# Reading the interface between a minibinder and a clan AA aspartic protease

The binder covered a surface of a bacterial clan AA aspartic protease built from strands and the loops between them. The strands offered leucine, valine and methionine side chains for packing, along with an exposed backbone edge. The loops added aspartate, serine and asparagine residues capable of hydrogen bonding.

Target sequence: MGITYAEIELIRSDDRALFREGYIQEDQIKSIKVRALVDSGSSMLAITEAVKNQLNLRKIDERQAELADGSIVRLEIVGPVEIRFENRITTVRAMVVPNSNVVLLGAIPMQDMDVLIDPKREQLIVNPESPDIARMLLK

Starting binder, 81 residues: DNKVDVIDILTNPNNLLGVLILLDIMFGRNNKDIDLEDIKKVEREELEKTEDARKLRVTITYDKDGEEKTKTATITLPKPQ

Co-folded model of the target and the binder:
């Protein structure tokens, strides 16, 4: 039951596209390095409200839950967000958990980047069988 | 299939994203007072499943200030179209 954390970089994907097209400079690309909880049992990236605001991520969708007192909790989905870990990168959507202080890295971005938890050290690592190039399972 | 469904997230006992969302829903701004390491048990009971929604009773058992505490909430999740 060890908890695994990894340092990852989250990048506003729209800024990288604007930089490639010549509309902004490279230092205008919003990014942040965060310590993420790694959980292969979860599917997606989850971020805090602070990270959403620092990257100025746009709402794409939302989900709702109603409490017994009739109040509504809204869970926004934002992005796109690029994730970088070492030499690996992927682009995903993120769920915002507004009162949490945890960024969570789930299985889908881990699979796309071909990264895994080293069971001996409980650390996120690039797949050692293919350290330079990500391999993907084709199902 | 990469489709996100909050019902699937919240009803799956094996993922921490569901626990984070439940903590946010049930504790709101007081979520900061609860560390994931202090969670002892998360119980989920489906009370109703209708065409329009699912209703869950969630009980979280956690340690705080040297005491074991529980919090229970009933959450209604509308089904997607």
């Amino acid at each position: 039951m060890g908890i695994t954390y990894a340092e990852i970089e989250l990048i506003r994907s729209d800024d990288r596209a604007l930089f490639r097209e010549g509309y902004i400079q490279e230092d205008q690309i919003k990014s942040i390095k965060v310590r993420a909880l790694v959980d292969s049992g979860s599917s997606m990236l989850a971020i805090t409200e602070a990270v959403k605001n620092q990257l100025n991520l746009r709402k794409i969708d939302e989900r709702q839950a109603e409490l017994a007192d009739g109040s509504i909790v809204r869970l926004e989905i934002v992005g796109p967000v690029e994730i970088r870990f070492e030499n690996r990168i992927t682009t995903v959507r993120a769920m915002v958990v507004p009162n949490s202080n945890v960024v969570l890295l789930g299985a889908i971005p881990m699979q796309d980047m071909d990264v895994l938890i080293d069971p001996k050290r409980e650390q996120l690592i690039v797949n050692p069988e293919s350290p330079d190039i990500a391999r993907m399972l084709l199902k | 299939d990469n489709k996100v469904d909050v019902i699937d997230i919240l009803t799956n006992p094996n993922n921490l994203l569901g626990v984070l969302i439940l903590l946010d829903i049930m504790f709101g701004r007081n979520n900061k007072d609860i560390d994931l390491e202090d969670i002892k048990k998360v119980e989920r009971e489906e009370l109703e499943k209708t065409e329009d929604a699912r209703k869950l009773r969630v009980t979280i058992t956690y340690d705080k200030d040297g005491e074991e505490k529980t919090k229970t909430a009933t959450i209604t999740l509308p089904k997607p179209q």

The binder's second helix lay across this surface, its third strand paired with the backbone edge, and its first and third helices made contacts nearby. Nothing was measured in a laboratory: all structures and outcomes were computational predictions. Each round applied one or two changes to the running best, initially the starting binder, and was judged against it.

## The strand edge and the second helix

Round 1 tried R29P+T76K, and predicted binding stayed about the same. Binder position 29 only grazed target N99, whether as arginine or proline. Binder T76 bonded to target E66 backbone to backbone, and lysine kept that bond, as most side chains could. The starting binder remained the running best.

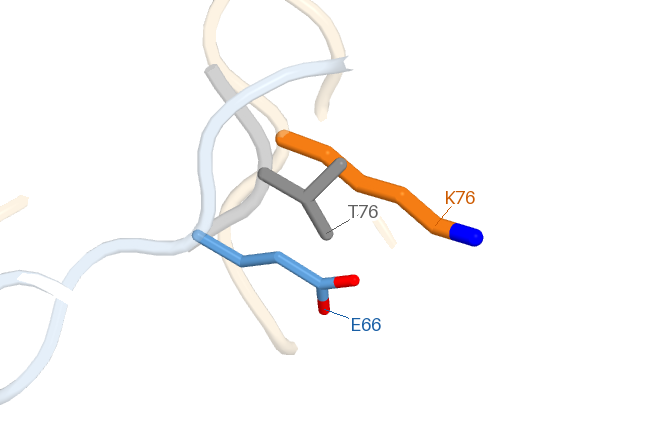
T76K is shown beside target E66, with the old side chain in gray, the new one in orange and the target in blue. In every panel, a dashed line is a polar contact in that particular model; the discussion ignores those that don't recur across predictions.

In round 2, I25G+N31F weakened predicted binding and was set aside. Binder I25 had rested against target L67 and V73, and binder N31 against target N99. The variant could not be placed reliably, so its contacts were unknown. Glycine removes a hydrophobic side chain and tends to loosen helices, while phenylalanine might have crowded the target loop. Either could have been responsible.

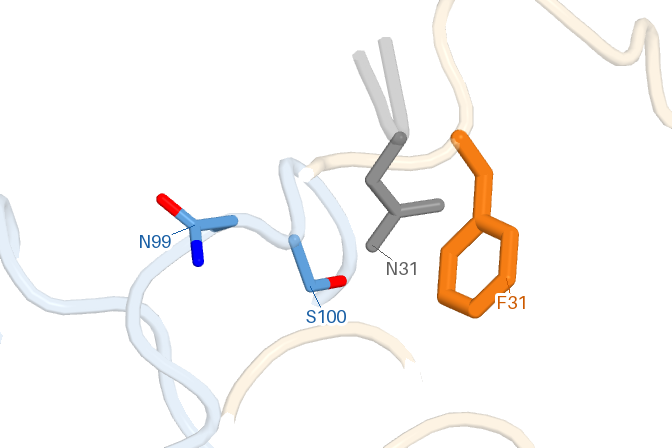
N31F is overlaid on the earlier design's pose, near target N99 and S100.

Round 3 combined I21S+T76R, and predicted binding was much weaker. Binder I21 had packed against target L75 and M95, and binder T76 had paired with target E66. No dependable pose emerged for the variant, which was dropped. Because position 76 had already accepted a long, positive lysine, the likelier cause was a small polar serine facing a hydrophobic patch.

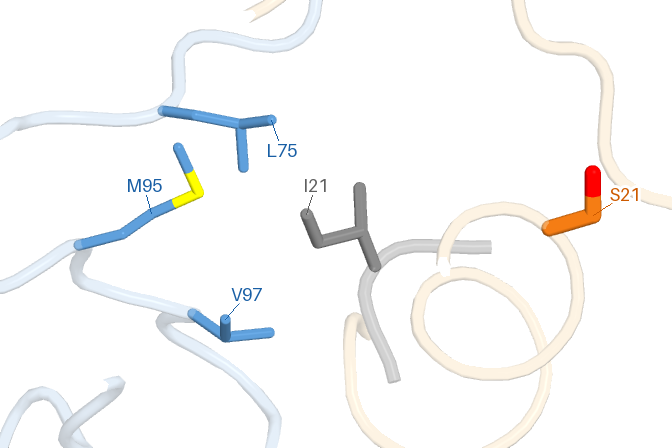
I21S is superimposed on the earlier pose, with target L75, M95 and V97.

With V4E+T76D in round 4, predicted binding was essentially unchanged. Binder V4 had touched target M44 and I77 and made a backbone hydrogen bond to target R63; glutamate bonded to target S43 instead. Binder D76 exchanged the pairing with target E66 for packing on target A68. Elsewhere, target M95 passed from binder I21 to binder L17, and binder P78 met target E66. These gains and losses may have balanced, and the pair was not kept.

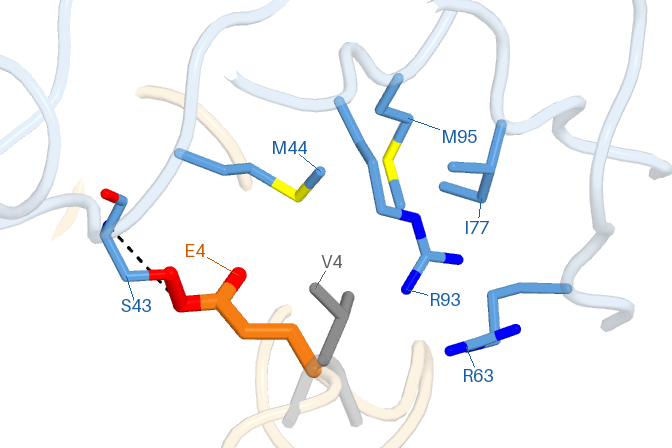
V4E is shown with target S43, M44, R63 and I77.

Round 5 introduced L17Y+L77T, which made predicted binding much weaker. Binder L17 had packed against target M44 while its backbone bonded to target S42, and binder L77 had touched target A65. The variant had no trustworthy placement and was discarded. A bulky tyrosine might not have fitted, or threonine might have given up useful hydrophobic contact; this round could not separate the two.

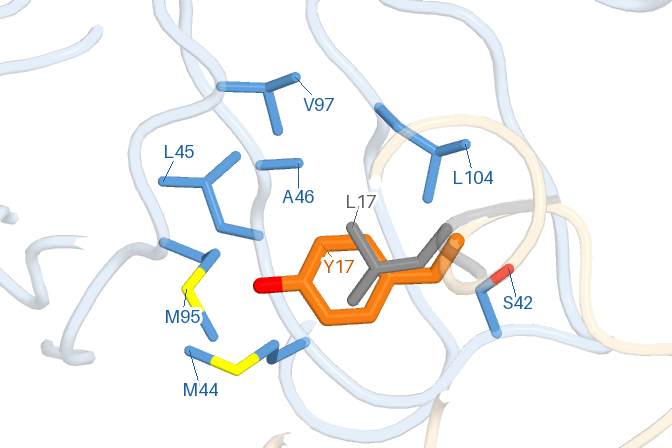
L17Y is shown among target S42, M44, A46, M95, V97 and L104.

Round 6 tested L16F+D24Y, and predicted binding grew stronger. Binder F16 kept leucine's contacts with target L37, D39 and S42 and also reached target I3. Binder Y24 gave up aspartate's contact with target V97 and hydrogen bonds to target N99, lying instead against target V73 and P98. Both rings plausibly covered more hydrophobic surface, although neither could be credited alone.

The surroundings shifted too. Binder L17, L36 and E37 gained contacts with target M95, V102 and Y5, respectively, while binder V4, I21 and L77 lost those with target I77, M95 and A65. This variant became the running best.

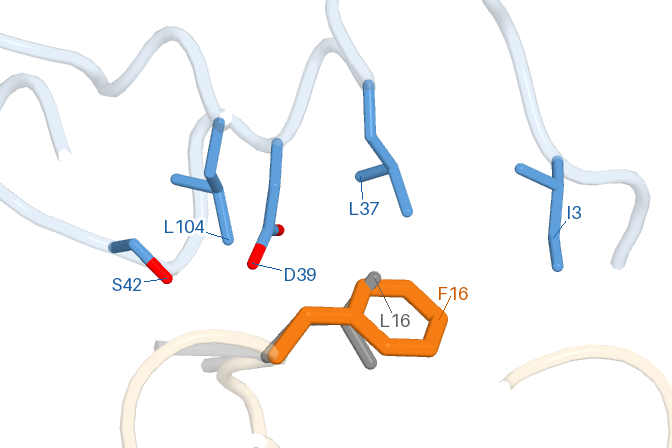
L16F is shown with target I3, L37, D39, S42 and L104.

In round 7, L17Y alone left predicted binding much weaker and was rejected. Binder L17 had sat against target M95, its backbone bonded to target S42, and the tyrosine variant could not be positioned with confidence. This change was thus sufficient for a large loss, and it probably contributed in round 5 as well. The site apparently suited leucine but could not accommodate a larger ring with a polar tip.

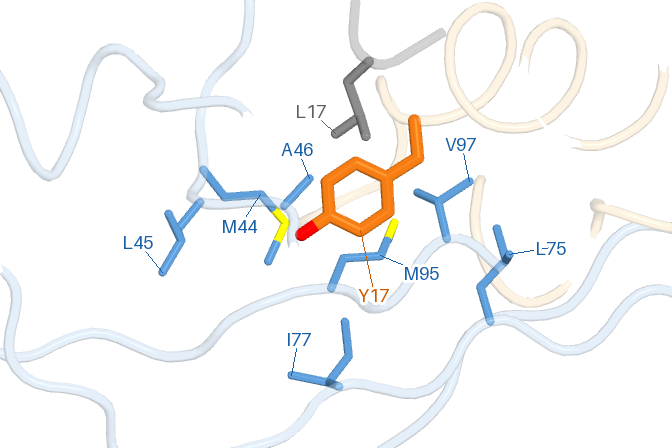
L17Y is laid onto the earlier pose, among target M44, A46, L75, M95 and V97.

## The first helix, the third strand and the connecting loops

Round 8 brought V6I+P78R and stronger predicted binding. Binder V6 had touched target R63 and L75, and the slightly longer isoleucine added target Q64 and A65. Binder P78 had only brushed target E66, whereas R78 paired with its backbone. Proline lacks an amide hydrogen, so any benefit there may have come from restoring an ordinary backbone more than from adding charge.

Binder F16 also gained target M1 and L104, and the backbone bond of binder L17 moved from target S42 to D39. Both changes entered the running best, with their separate contributions unresolved.

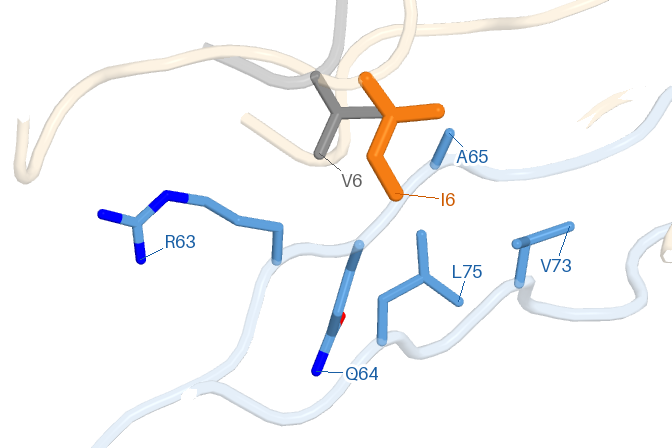
V6I is shown with target R63, Q64, A65, V73 and L75.

After N12Q+P80T in round 9, predicted binding held level. Binder position 12 stayed at the fringe of target G41. Binder T80 kept proline's packing on target Q64, added a hydrogen bond to it and reached target A65. An exposed hydrogen bond often just replaces one with water, which might explain the lack of benefit. Neither change was carried forward.

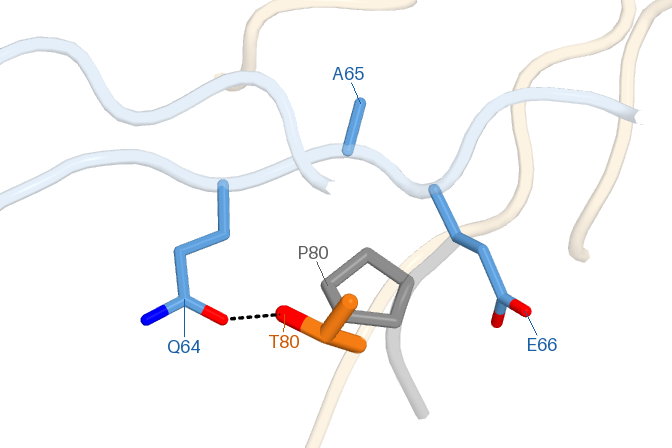
P80T is shown beside target Q64, A65 and E66.

Round 10, D35N+E37P, made no appreciable difference to predicted binding. Binder position 35 scarcely met target N101, with or without its charge. Binder E37 had hydrogen bonded to target Y5, while proline made no lasting contact, suggesting that this bond was dispensable. The running best stayed as it was.

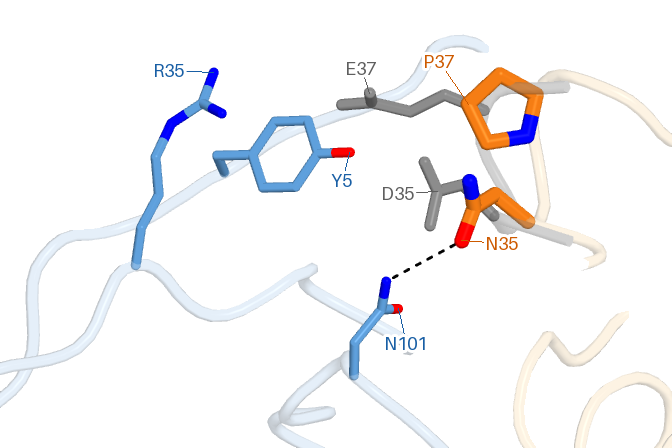
D35N+E37P is shown with target Y5, R35 and N101.

Round 11 paired D1I+N15Y, and predicted binding became much weaker. Binder position 1 lost a marginal contact with target I108. Binder Y15 kept asparagine's packing on target G41 and S42 and even added a hydrogen bond to the backbone of that glycine. The contacts did not explain the loss. Asparagine may have supported the loop shape leading into the second helix, but that was untested, and both changes were dropped.

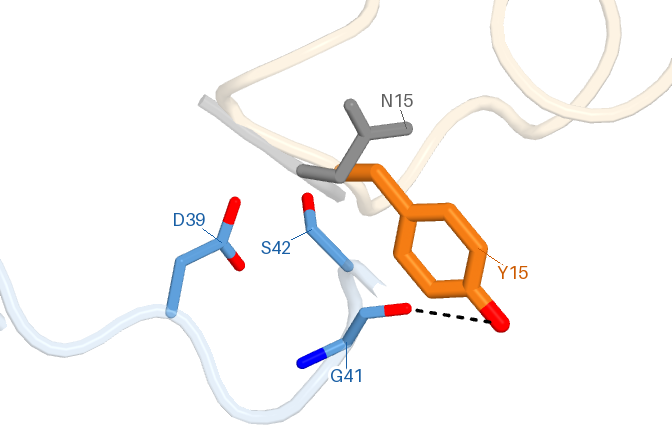
N15Y is shown with target D39, G41 and S42.

## Around the target's N99 loop

In round 12, the single change N31A strengthened predicted binding and joined the running best. By then binder N31 had no persistent target contact, and alanine itself only skimmed target N99. The gains lay with its neighbors: binder Y24 now packed against target N99, and binder K32 paired with that residue's backbone. A small, helix-favoring side chain probably let the third helix settle against the loop.

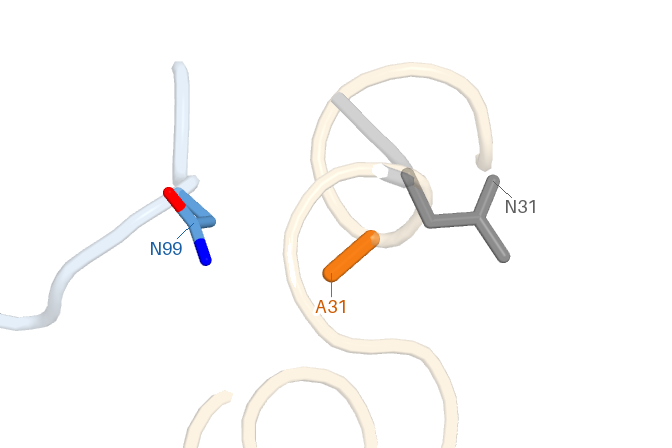
N31A is shown next to target N99.

Round 13 tried I25G+E37M, giving much weaker predicted binding. Binder I25 had packed against target V73, and binder E37 had touched target I3 and Y5, hydrogen bonding to the latter. The variant yielded no reliable pose and was not kept. Since position 37 had tolerated proline and both variants carrying I25G had lost ground, glycine was the stronger suspect, although it was never tested alone.

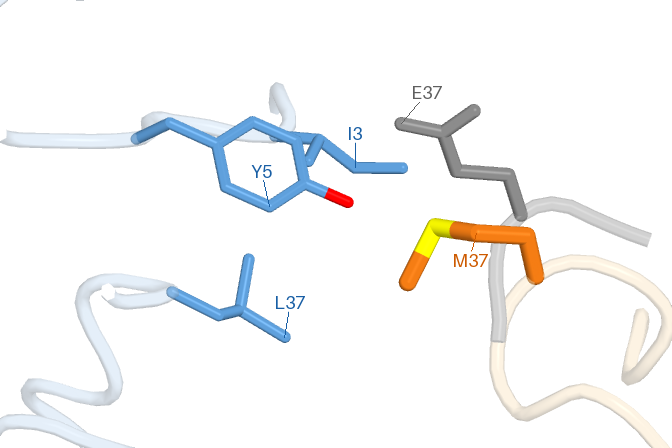
E37M is shown with target I3, Y5 and L37.

With Y24F+A31T in round 14, predicted binding was weaker. Lacking the hydroxyl, binder F24 stayed on target L75 and P98 but lost target N99. Binder T31 and K32 both packed against that asparagine without rescuing the result. The missing hydroxyl could have mattered, as could threonine's branched side chain, which suits a helix less well than alanine's. The running best was retained.

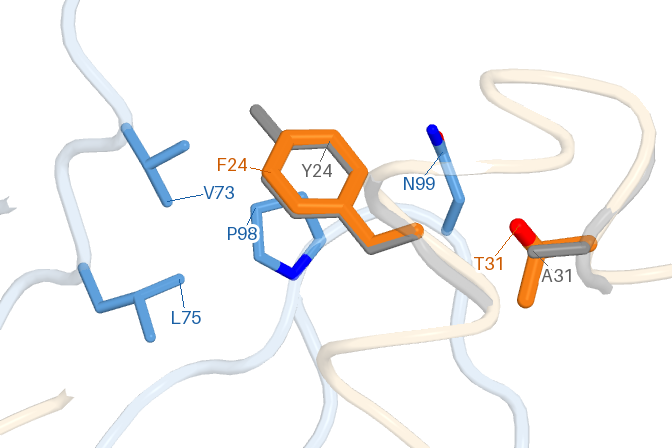
Y24F+A31T is shown with target V73, L75, P98 and N99.

Round 15 tested Y24F+I25V, and predicted binding again weakened. Binder F24 touched target V73, L75 and P98 but no longer N99, while binder V25 kept target V73 and added L67. Gains elsewhere included a salt bridge from binder R78 to target E66, but binder I6 lost target A65, and binder F16 and L17 lost target L104. The pair was discarded. Together, the two Y24F variants suggested that tyrosine's reach toward the loop was useful, though neither isolated it.

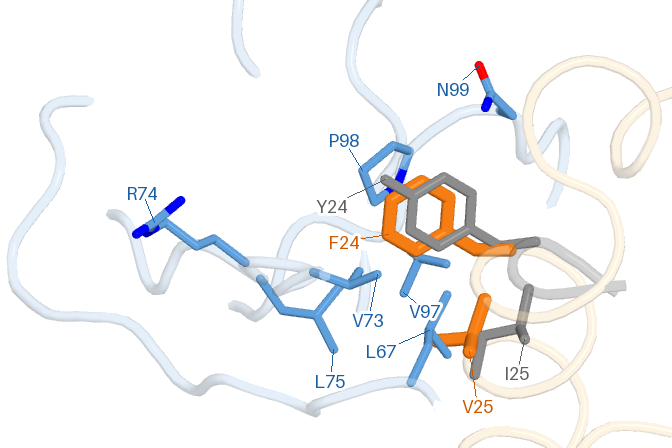
Y24F+I25V is shown among target L67, V73, L75, P98 and N99.

In round 16, F16L+K32P produced weaker predicted binding and was not adopted. Binder L16 regained a backbone bond to target S42 but fell short of target I3. Binder P32 packed against target N99 without the backbone pairing that lysine had made, consistent with proline's restricted backbone and missing amide hydrogen. Either lost contact could have accounted for the outcome.

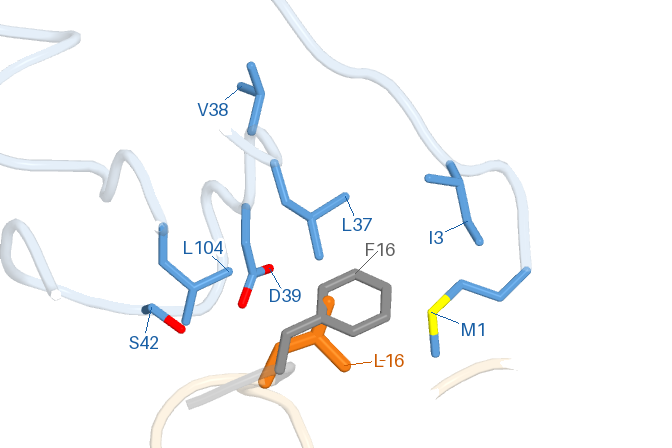
F16L is shown with target I3, L37, D39, S42 and L104.

## The binder's amino-terminal segment

Round 17 combined V4E+L10I, and predicted binding was stronger, making this variant the running best. Binder V4 had retained only a glancing contact with target R63, whereas glutamate hydrogen bonded to target S43. Binder position 10 had no stable target contact before or after, and binder K32 gained packing on target N99.

The same glutamate bond had brought no net gain in round 4, where valine had more contacts to lose and the accompanying change differed. The exchange may have cost less here, or L10I may have helped by adjusting the binder's own packing.

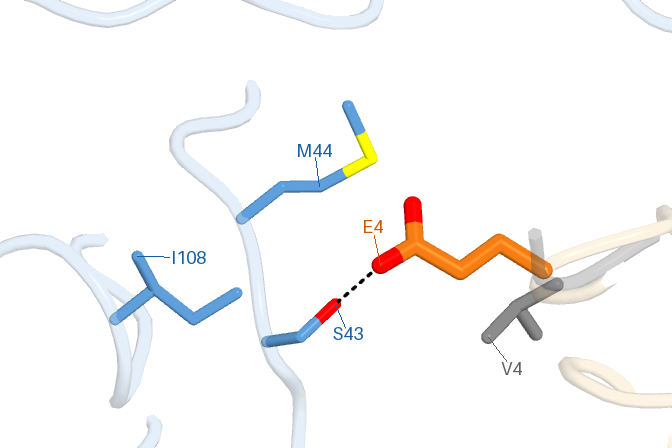
V4E is shown with target S43, M44 and I108.

## The interface as a whole

The best design overall carried V4E+V6I+L10I+L16F+D24Y+N31A+P78R. Its predicted binding was much stronger than that of the starting binder, and its interface was modelled with confidence.

Final sequence: DNKEDIIDIITNPNNFLGVLILLYIMFGRNAKDIDLEDIKKVEREELEKTEDARKLRVTITYDKDGEEKTKTATITLRKPQ

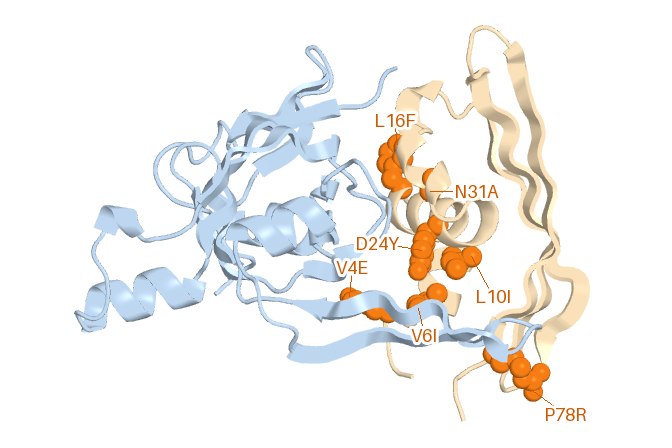
The whole final complex is shown with the target in pale blue, the binder in pale orange and the side chains that differ from the start as orange spheres.

The predictions favored a hydrophobic face on the binder's second helix. Aliphatic L17, L20, I21 and I25 covered target M95, V102, L104, L75 and V73. Aromatic residues extended that face, with binder F16 reaching target I3 and L37, and binder Y24 spanning from the hydrophobic patch to target P98 and N99.

Around this center, the favored designs relied heavily on backbone hydrogen bonds: binder F16 and L17 to target D39, binder K32 to target N99, and binder T76 and R78 to target A68 and E66. They had a small alanine at binder position 31, isoleucine at 6 and, in the final setting, glutamate at 4 facing target S43. Of the retained changes, only N31A was tested alone.

The predictions argued most clearly against tyrosine at binder position 17. With less certainty, because the changes came in pairs, they disfavored serine at 21, glycine at 25, tyrosine at 15, loss of the hydroxyl at 24, and proline at 32 or 78, where the backbone paired with the target. Binder positions 12, 29, 35, 37, 76 and 80 each tolerated a substitution, and an extra contact at the rim did not by itself ensure stronger predicted binding.